# Tuning a minibinder against a sucrose-phosphatase C-terminal domain protein

The target is the sucrose-phosphatase C-terminal domain-containing protein from an Anaerolineales bacterium.

Target sequence: MMKEQCRQEILDLHRFFEEWFAGRLPESDEAFARATVALGEAFVLVSPNGRLTDRHTLMNGLRGEHNGRSHFRIWIEKFQLQQQQGDIAIATYEEWQEIGDTVTSRQSTAVFQQDFATPNGVKWLHVHETWIE

Starting binder: MENLSDDEIAERLLRMSPEELKRLYLTQELSRLEQRARRGSSPSAKRLARVIDEILDKYGPKFTVF

Here is the predicted structure of the unmutated complex.
């Protein structure tokens, strides 16, 4: 159950961001809430350069990126549930991006906690990314 | 940028618009410049690293997805 919840949440949230960046969603707090309601209060992102960004700073930054990335595609490959202990899961996936003629990818590790109030029944606690070169 | 000095790269980055910097981030070019700066120990390499840190401090949250 939690494996499929994590898989679906990873897919759905990345589809949301692709649509958000393309301007295919209303530029509103209501529409952007799909992202904010999915993140735990203490969520932290570790970016490929090693920098940590907290939930508030990240959501404010991305809220401002509506219709800000034309010719931009995101897709997910190689999802795996690596560990599950109680209501905590660790999953990995590759996040692929295409901008213009350039394709990049990253290896991502995400930590989820079961939370039945969220869209897919899991909330994001932490993501750590590294570039795949 | 491969033929530019670390100081020339730093000066070029300081003149770029946020949109140009976003493209460098999304295409991994900014990451490659950071790695180059970290390999060096000269004052110029350290300056380039600081310029990149400032860019990421200011714009990083707007450039990333997870």
């Amino acid at each position: 159950m939690m494996k499929e919840q994590c898989r679906q949440e990873i897919l759905d949230l990345h589809r949301f961001f692709e649509e958000w960046f393309a301007g295919r969603l209303p530029e509103s707090d209501e529409a952007f809430a799909r992202a904010t309601v999915a993140l735990g209060e203490a969520f932290v992102l570790v970016s490929p350069n090693g920098r940590l960004t907290d939930r508030h700073t990240l959501m404010n930054g991305l809220r401002g990126e509506h219709n800000g990335r034309s010719h931009f595609r995101i897709w997910i490959e190689k999802f795996q549930l690596q560990q599950q202990q109680g209501d905590i899961a660790i999953a990995t996936y590759e996040e692929w991006q295409e901008i213009g003629d350039t394709v990049t990818s990253r290896q991502s590790t995400a930590v989820f906690q079961q939370d039945f109030a969220t869209p897919n029944g899991v909330k994001w606690l932490h993501v750590h990314e590294t570039w795949i070169e | 940028m491969e033929n530019l000095s670390d100081d020339e790269i730093a000066e070029r980055l300081l003149r770029m618009s946020p949109e140009e910097l976003k493209r460098l981030y999304l295409t991994q070019e900014l990451s490659r410049l950071e790695q180059r700066a970290r390999r060096g120990s000269s004052p110029s390499a350290k300056r380039l690293a600081r310029v990149i840190d400032e860019i990421l401090d200011k714009y990083g949250p707007k450039f990333t997805v997870f």

All structures and binding outcomes here are computed predictions, untested by experiment.

## Design 1: Q28→R

Problem: What does the binder swap Q28→R do to predicted affinity?

Solution: It raises it. In a binder loop, Q28 rests against target T104 and W131. Arginine keeps the W131 contact and adds a salt bridge to target E133, the likely source of the gain. This becomes the running best.

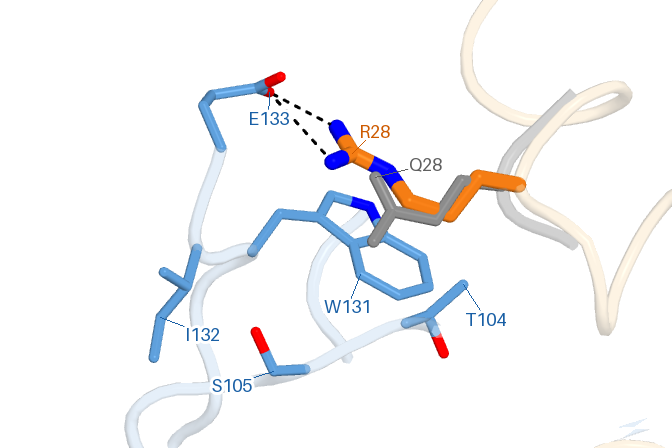
Q28→R near target T104, W131 and E133, with the old side chain gray, the new one orange and target residues blue. Each close-up shows one of several predicted models, with close polar atoms joined by dashes; the text counts only contacts that most of the models share.

## Design 2: L56→N

Problem: If you try L56→N, what outcome do you anticipate?

Solution: Essentially no change in predicted binding. Both side chains lie against target R51 from the binder's fourth helix, so this contact apparently doesn't require leucine. The running best keeps L56.

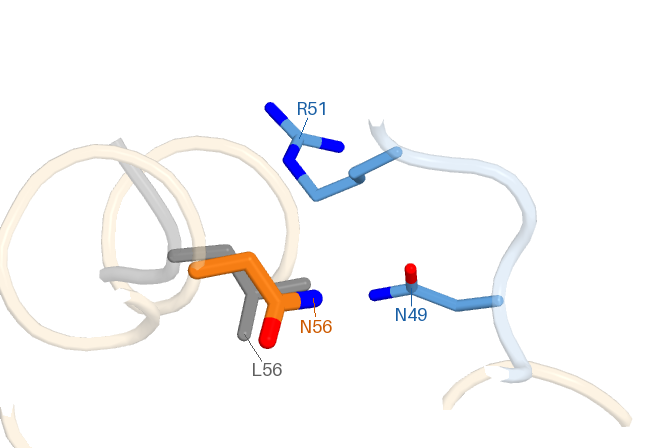
L56→N beside target N49 and R51.

## Design 3: S31→D and F66→M

Problem: Claim: S31→D with F66→M beats the running best. Agree or disagree?

Solution: Agree, it is predicted to bind better. In the third helix, D31 touches and hydrogen-bonds to target W131, as serine did. At the binder's tip, flexible methionine takes over phenylalanine's hydrophobic pocket, keeping target L13, F17, L39, F43, L45 and W124 but losing L58, V127 and a backbone hydrogen bond to Y93. The contacts don't explain the gain, and neither swap is isolated. Both join the running best.

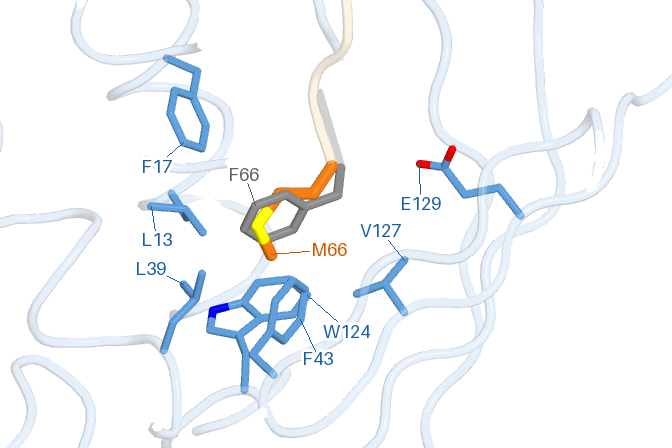
F66→M among target L13, F17, L39, F43 and W124.

## Design 4: P61→R and M66→Y

Problem: What is the expected affinity change for P61→R with M66→Y?

Solution: A large decrease. Binder P61, in the fourth helix, previously met target T53 and T57, while M66 filled the pocket. The variant has no reliable placement, so its contacts are unknown. Tyrosine's hydroxyl may suit that greasy pocket poorly, but losing proline could also matter. Neither swap stays.

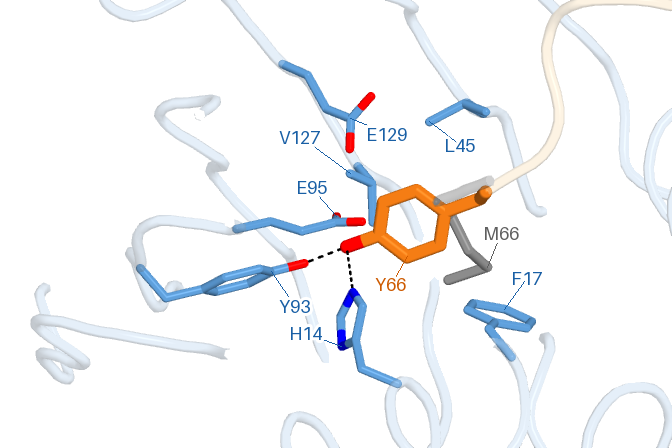
M66→Y near target H14, F17, L45 and Y93.

## Design 5: L26→A and L56→I

Problem: Is L26→A with L56→I worth synthesizing for tighter binding?

Solution: No, predicted binding is far worse. From the second helix, L26 nestles against target R69, F72 and I99. Alanine retains only I99 of these, though its backbone hydrogen-bonds to target T104. Since I56 still meets target R51, lost packing at 26 seems the likelier cause. Both are dropped.

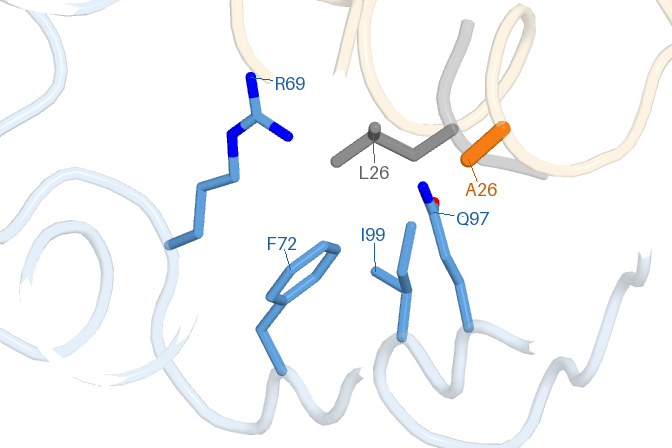
L26→A beside target R69, F72 and I99.

## Design 6: L26→I and L56→A

Problem: Is L26→I with L56→A better, worse or equivalent?

Solution: Much worse, by prediction. A56 still touches target R51, while I26 keeps target R69 and I99 but loses F72. Isoleucine branches closer to the backbone than leucine, so shape may matter here, although the paired swap clouds that reading. The running best stands.

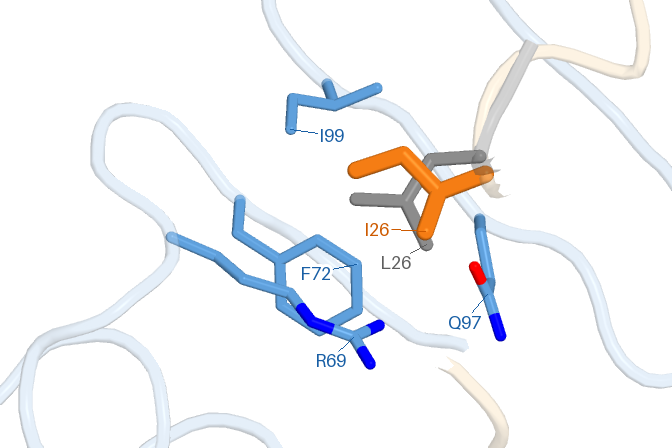
L26→I beside target R69, F72 and I99.

## Design 7: K22→R and M66→S

Problem: What do K22→R and M66→S do to predicted affinity?

Solution: They lower it sharply. In the second helix, R22 preserves lysine's salt bridge to target E65, but loses the hydrogen bond to G68's backbone and presses against the target's like-charged R69. Small, polar S66 keeps its backbone bond to target H14 but gives up all pocket packing. Either could hurt, and neither is kept.

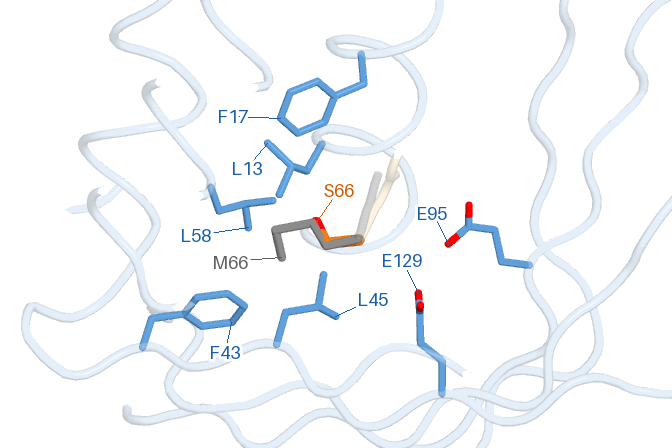
M66→S among target L13, F17, F43 and L45.

## Design 8: K62→T and V65→M

Problem: What would you anticipate from K62→T with V65→M?

Solution: A steep decline in modelled binding. In the fourth helix, neutral T62 loses lysine's salt bridge to target E65 and its contacts with G61 and G64. In the tail loop, M65 keeps target F21 and I74 but trades F17 for F72. Lost charge and added bulk are both plausible causes. The pair is discarded.

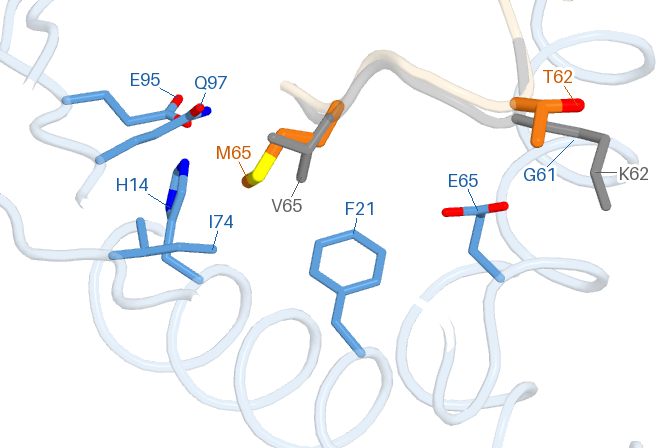
V65→M and K62→T near target F21, G61, E65 and I74.

## Design 9: K22→Y and F63→Q

Problem: Claim: K22→Y with F63→Q improves on the running best. Agree or disagree?

Solution: Disagree; it is predicted to bind far worse, with no dependable bound structure. Tyrosine lacks the charge behind K22's salt bridge to target E65. F63, ending the fourth helix, bonded to target R69 through its backbone, so the contacts leave its ring's role unexplained. Neither swap stays.

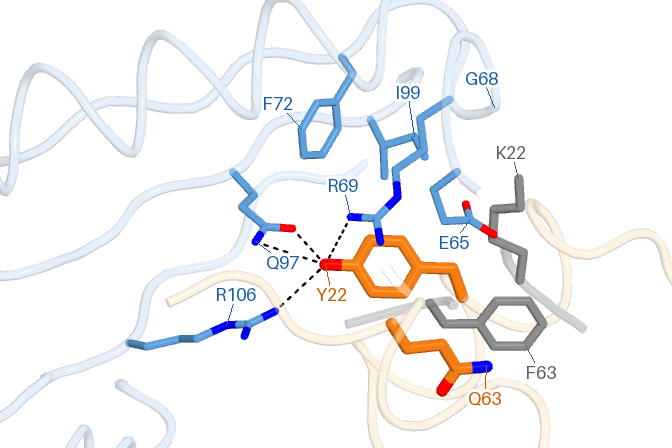
K22→Y and F63→Q near target E65, G68 and R69.

## Design 10: L26→K

Problem: What affinity change is expected for L26→K?

Solution: A large decrease, and the binder can't be placed with confidence. This lone swap shows that position 26 matters. A positive charge probably fits badly where leucine met the target's hydrophobic F72 and I99 and positive R69. Leucine stays.

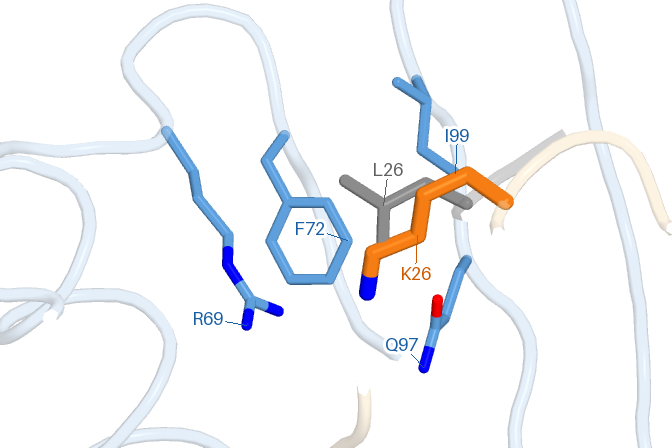
L26→K beside target R69, F72 and I99.

## Design 11: L26→A and F63→Y

Problem: Is L26→A with F63→Y worth making for tighter binding?

Solution: No, expected binding is far weaker, and no trustworthy complex emerges. Alanine presumably sacrifices leucine's packing against target R69 and F72 again. The effect of Y63, where the backbone bonded to target R69, can't be separated out. Both are dropped.

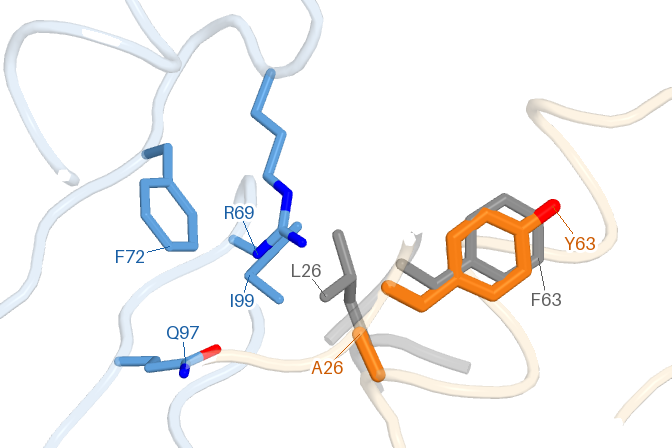
L26→A and F63→Y near target R69, F72 and I99.

## Design 12: R28→N

Problem: Does R28→N make a better, worse or equivalent binder?

Solution: A far worse one, as modelled. Asparagine touches and hydrogen-bonds to target W131 but loses T104 and the E133 salt bridge. Binder R32 pairs with target E133 instead without rescuing the design, suggesting that reach and charge matter at 28 itself. R28 stays.

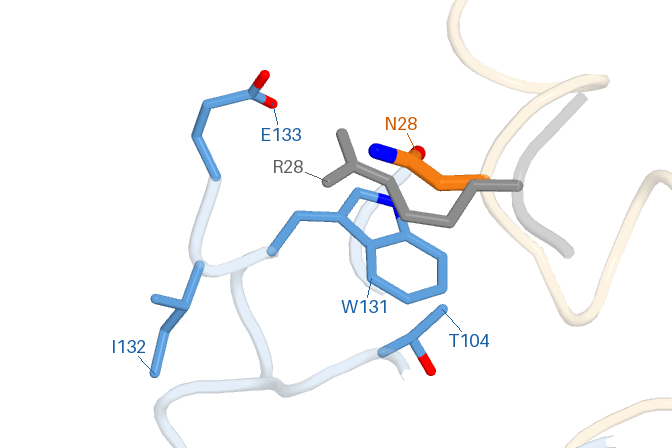
R28→N near target T104, W131 and E133.

## Design 13: T64→I and V65→T

Problem: What do T64→I and V65→T do to predicted affinity?

Solution: They raise it. In the tail loop, I64 keeps threonine's backbone bond to target R69 and adds packing against T53 and L58. Binder T65 retains target F21, gives up F17 and I74, and gains a hydrogen bond to R69. Exchanging the polar and hydrophobic positions seems to match this surface better, though the credit can't be divided. Both enter the running best.

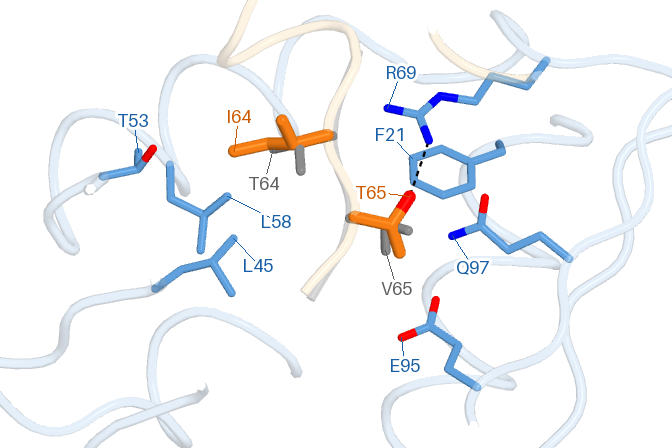
V65→T and T64→I near target F21, T53, L58 and R69.

## Design 14: L56→R and F63→L

Problem: If you try L56→R with F63→L, what do you anticipate?

Solution: A large decline in predicted binding. R56 adds contact with target N49 but puts positive charge beside R51, leucine's former partner. L63 preserves the backbone bond to target R69, while binder L26 loses target F72. Repulsion is a reasonable suspect, though removing the ring may contribute. Neither is kept.

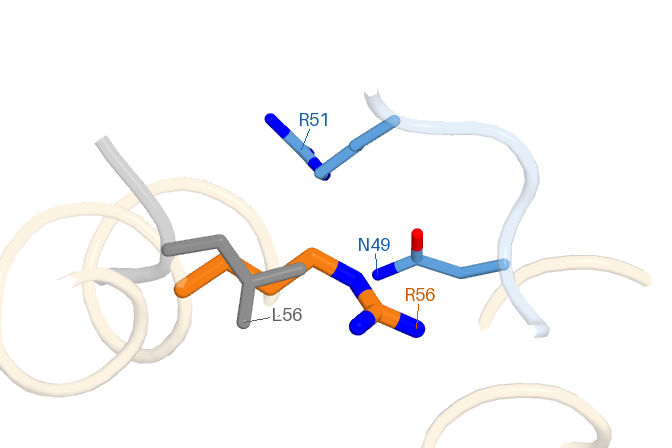
L56→R beside target N49 and R51.

## Design 15: R28→Y

Problem: Claim: R28→Y outperforms the running best. Agree or disagree?

Solution: Disagree; computed binding is far worse. Tyrosine keeps target T104 and W131, leans on I132 and E133, and hydrogen-bonds to the backbones of S105 and I132. But the E133 salt bridge disappears, and binder L26 and K62 lose packing. The extra contacts apparently can't compensate, so arginine remains.

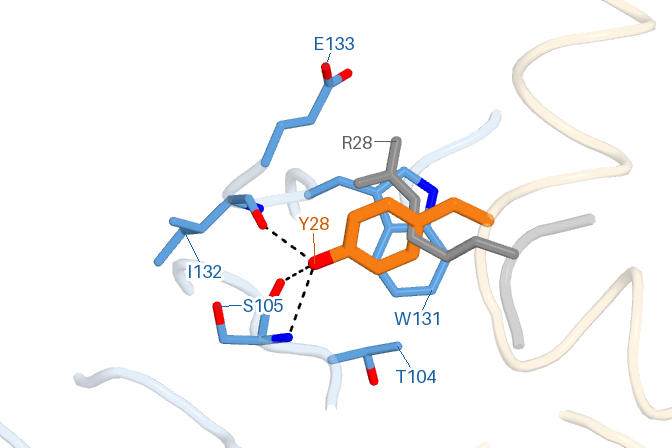
R28→Y among target T104, S105, W131, I132 and E133.

## Design 16: L56→F and K62→R

Problem: What is the expected affinity change for L56→F with K62→R?

Solution: None to speak of. F56 rests on target R51 as leucine did. R62 preserves lysine's contacts, adding a hydrogen bond to target G64's backbone and a salt bridge to E65. Meanwhile, binder E34 replaces D57 in pairing with target R51. The similar chemistry may simply be tolerated, or effects may cancel. The running best is unchanged.

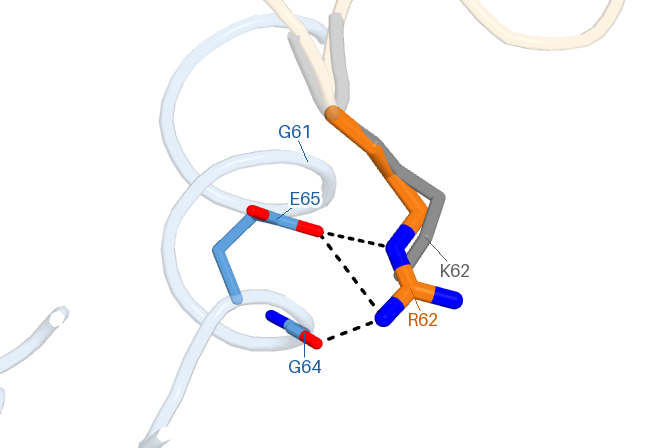
K62→R beside target G61, G64 and E65.

## Design 17: P61→I

Problem: Is P61→I worth synthesizing for tighter binding?

Solution: No, it is predicted to bind much worse. Isoleucine extends proline's contact with target T57 to L58 and G61, but neighboring binder K62 loses its packing against target G61 and E65. Proline's constrained backbone may help position this end of the helix. P61 stays.

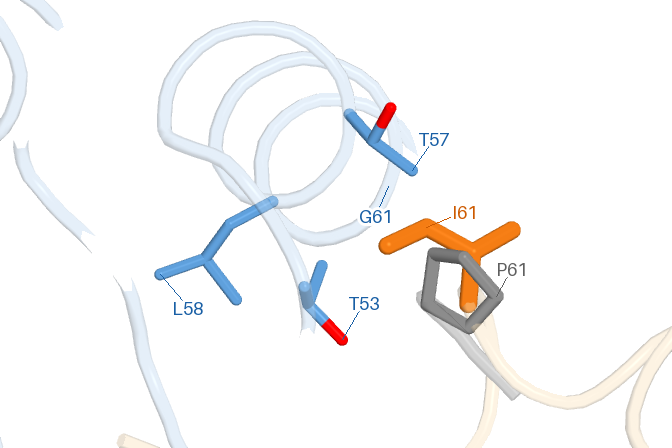
P61→I near target T53, T57, L58 and G61.

## Design 18: L26→M and M66→Q

Problem: Is L26→M with M66→Q better, worse or equivalent?

Solution: Far worse in prediction, with no reliable arrangement to inspect. Glutamine would bring a polar amide into methionine's hydrophobic pocket, and M26 may not reproduce leucine's fit against target R69, F72 and I99. Both are discarded.

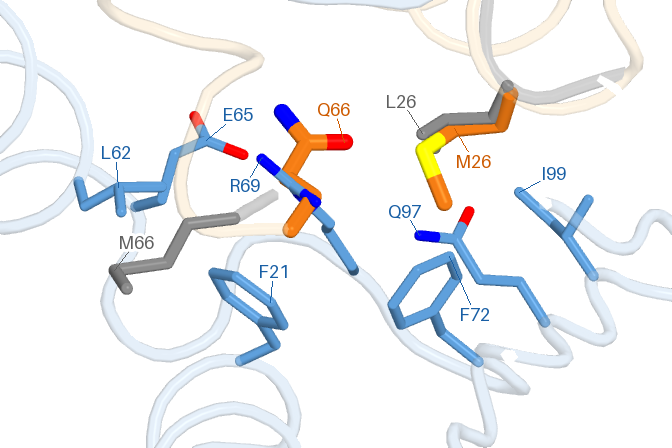
M66→Q and L26→M laid onto the earlier design's pose, with target F21, R69, F72 and I99.

## Design 19: L26→W and E34→D

Problem: What do L26→W and E34→D do to predicted affinity?

Solution: They lower it greatly. W26 keeps target R69 and I99 but loses F72, and binder F63 and T65 lose their hydrogen bonds to R69. In the third helix, E34 only grazed target N49, and D34 makes no lasting contact. Tryptophan's bulk seems the likelier cause. Neither swap stays.

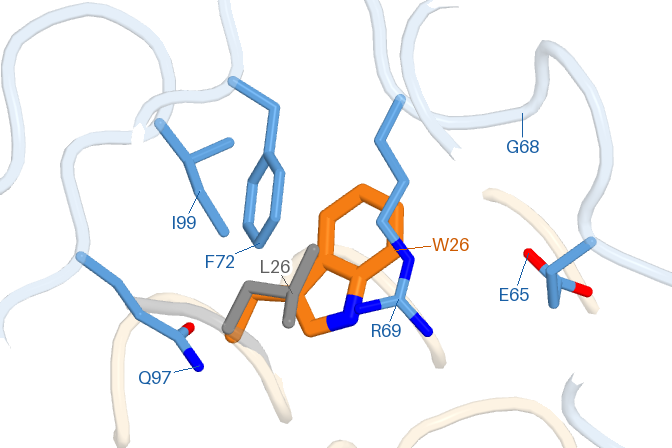
L26→W near target R69, F72 and I99.

## The final design: Q28→R, S31→D, T64→I, V65→T and F66→M

Design 13 is the overall best. It is predicted to bind far better than the start, with a confidently modelled interface.

Final binder: MENLSDDEIAERLLRMSPEELKRLYLTRELDRLEQRARRGSSPSAKRLARVIDEILDKYGPKFITM

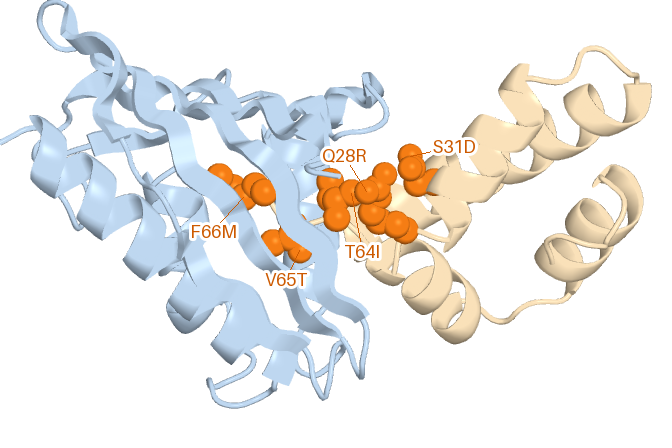
The final complex, with the target pale blue, the binder pale orange and side chains that differ from the start as orange spheres.

## What this target wants

The predictions favor leucine at binder position 26, against target R69, F72 and I99. Every design replacing it fares much worse, although only lysine is tested alone. They also favor arginine at 28, reaching target E133, and proline at 61, against target T57. Tyrosine at 28 and isoleucine at 61 touch more of the target yet do far worse.

In the tail, the favored combination is hydrophobic I64 against target T53 and L58, small polar T65 bonding to target R69, and nonpolar M66 in the pocket around target F17 and W124. These arrive in paired swaps, as does D31 beside target W131, so their individual contributions remain uncertain.

The favored designs also keep positive side chains at 22 and 62 near target E65, and acidic D53 and D57 near target R51. Position 56 accepts some neutral alternatives. The predictions argue against shortening or neutralizing R28 and against positive charge at 26. More tentatively, they discourage positive charge at 56 and polar side chains at 66.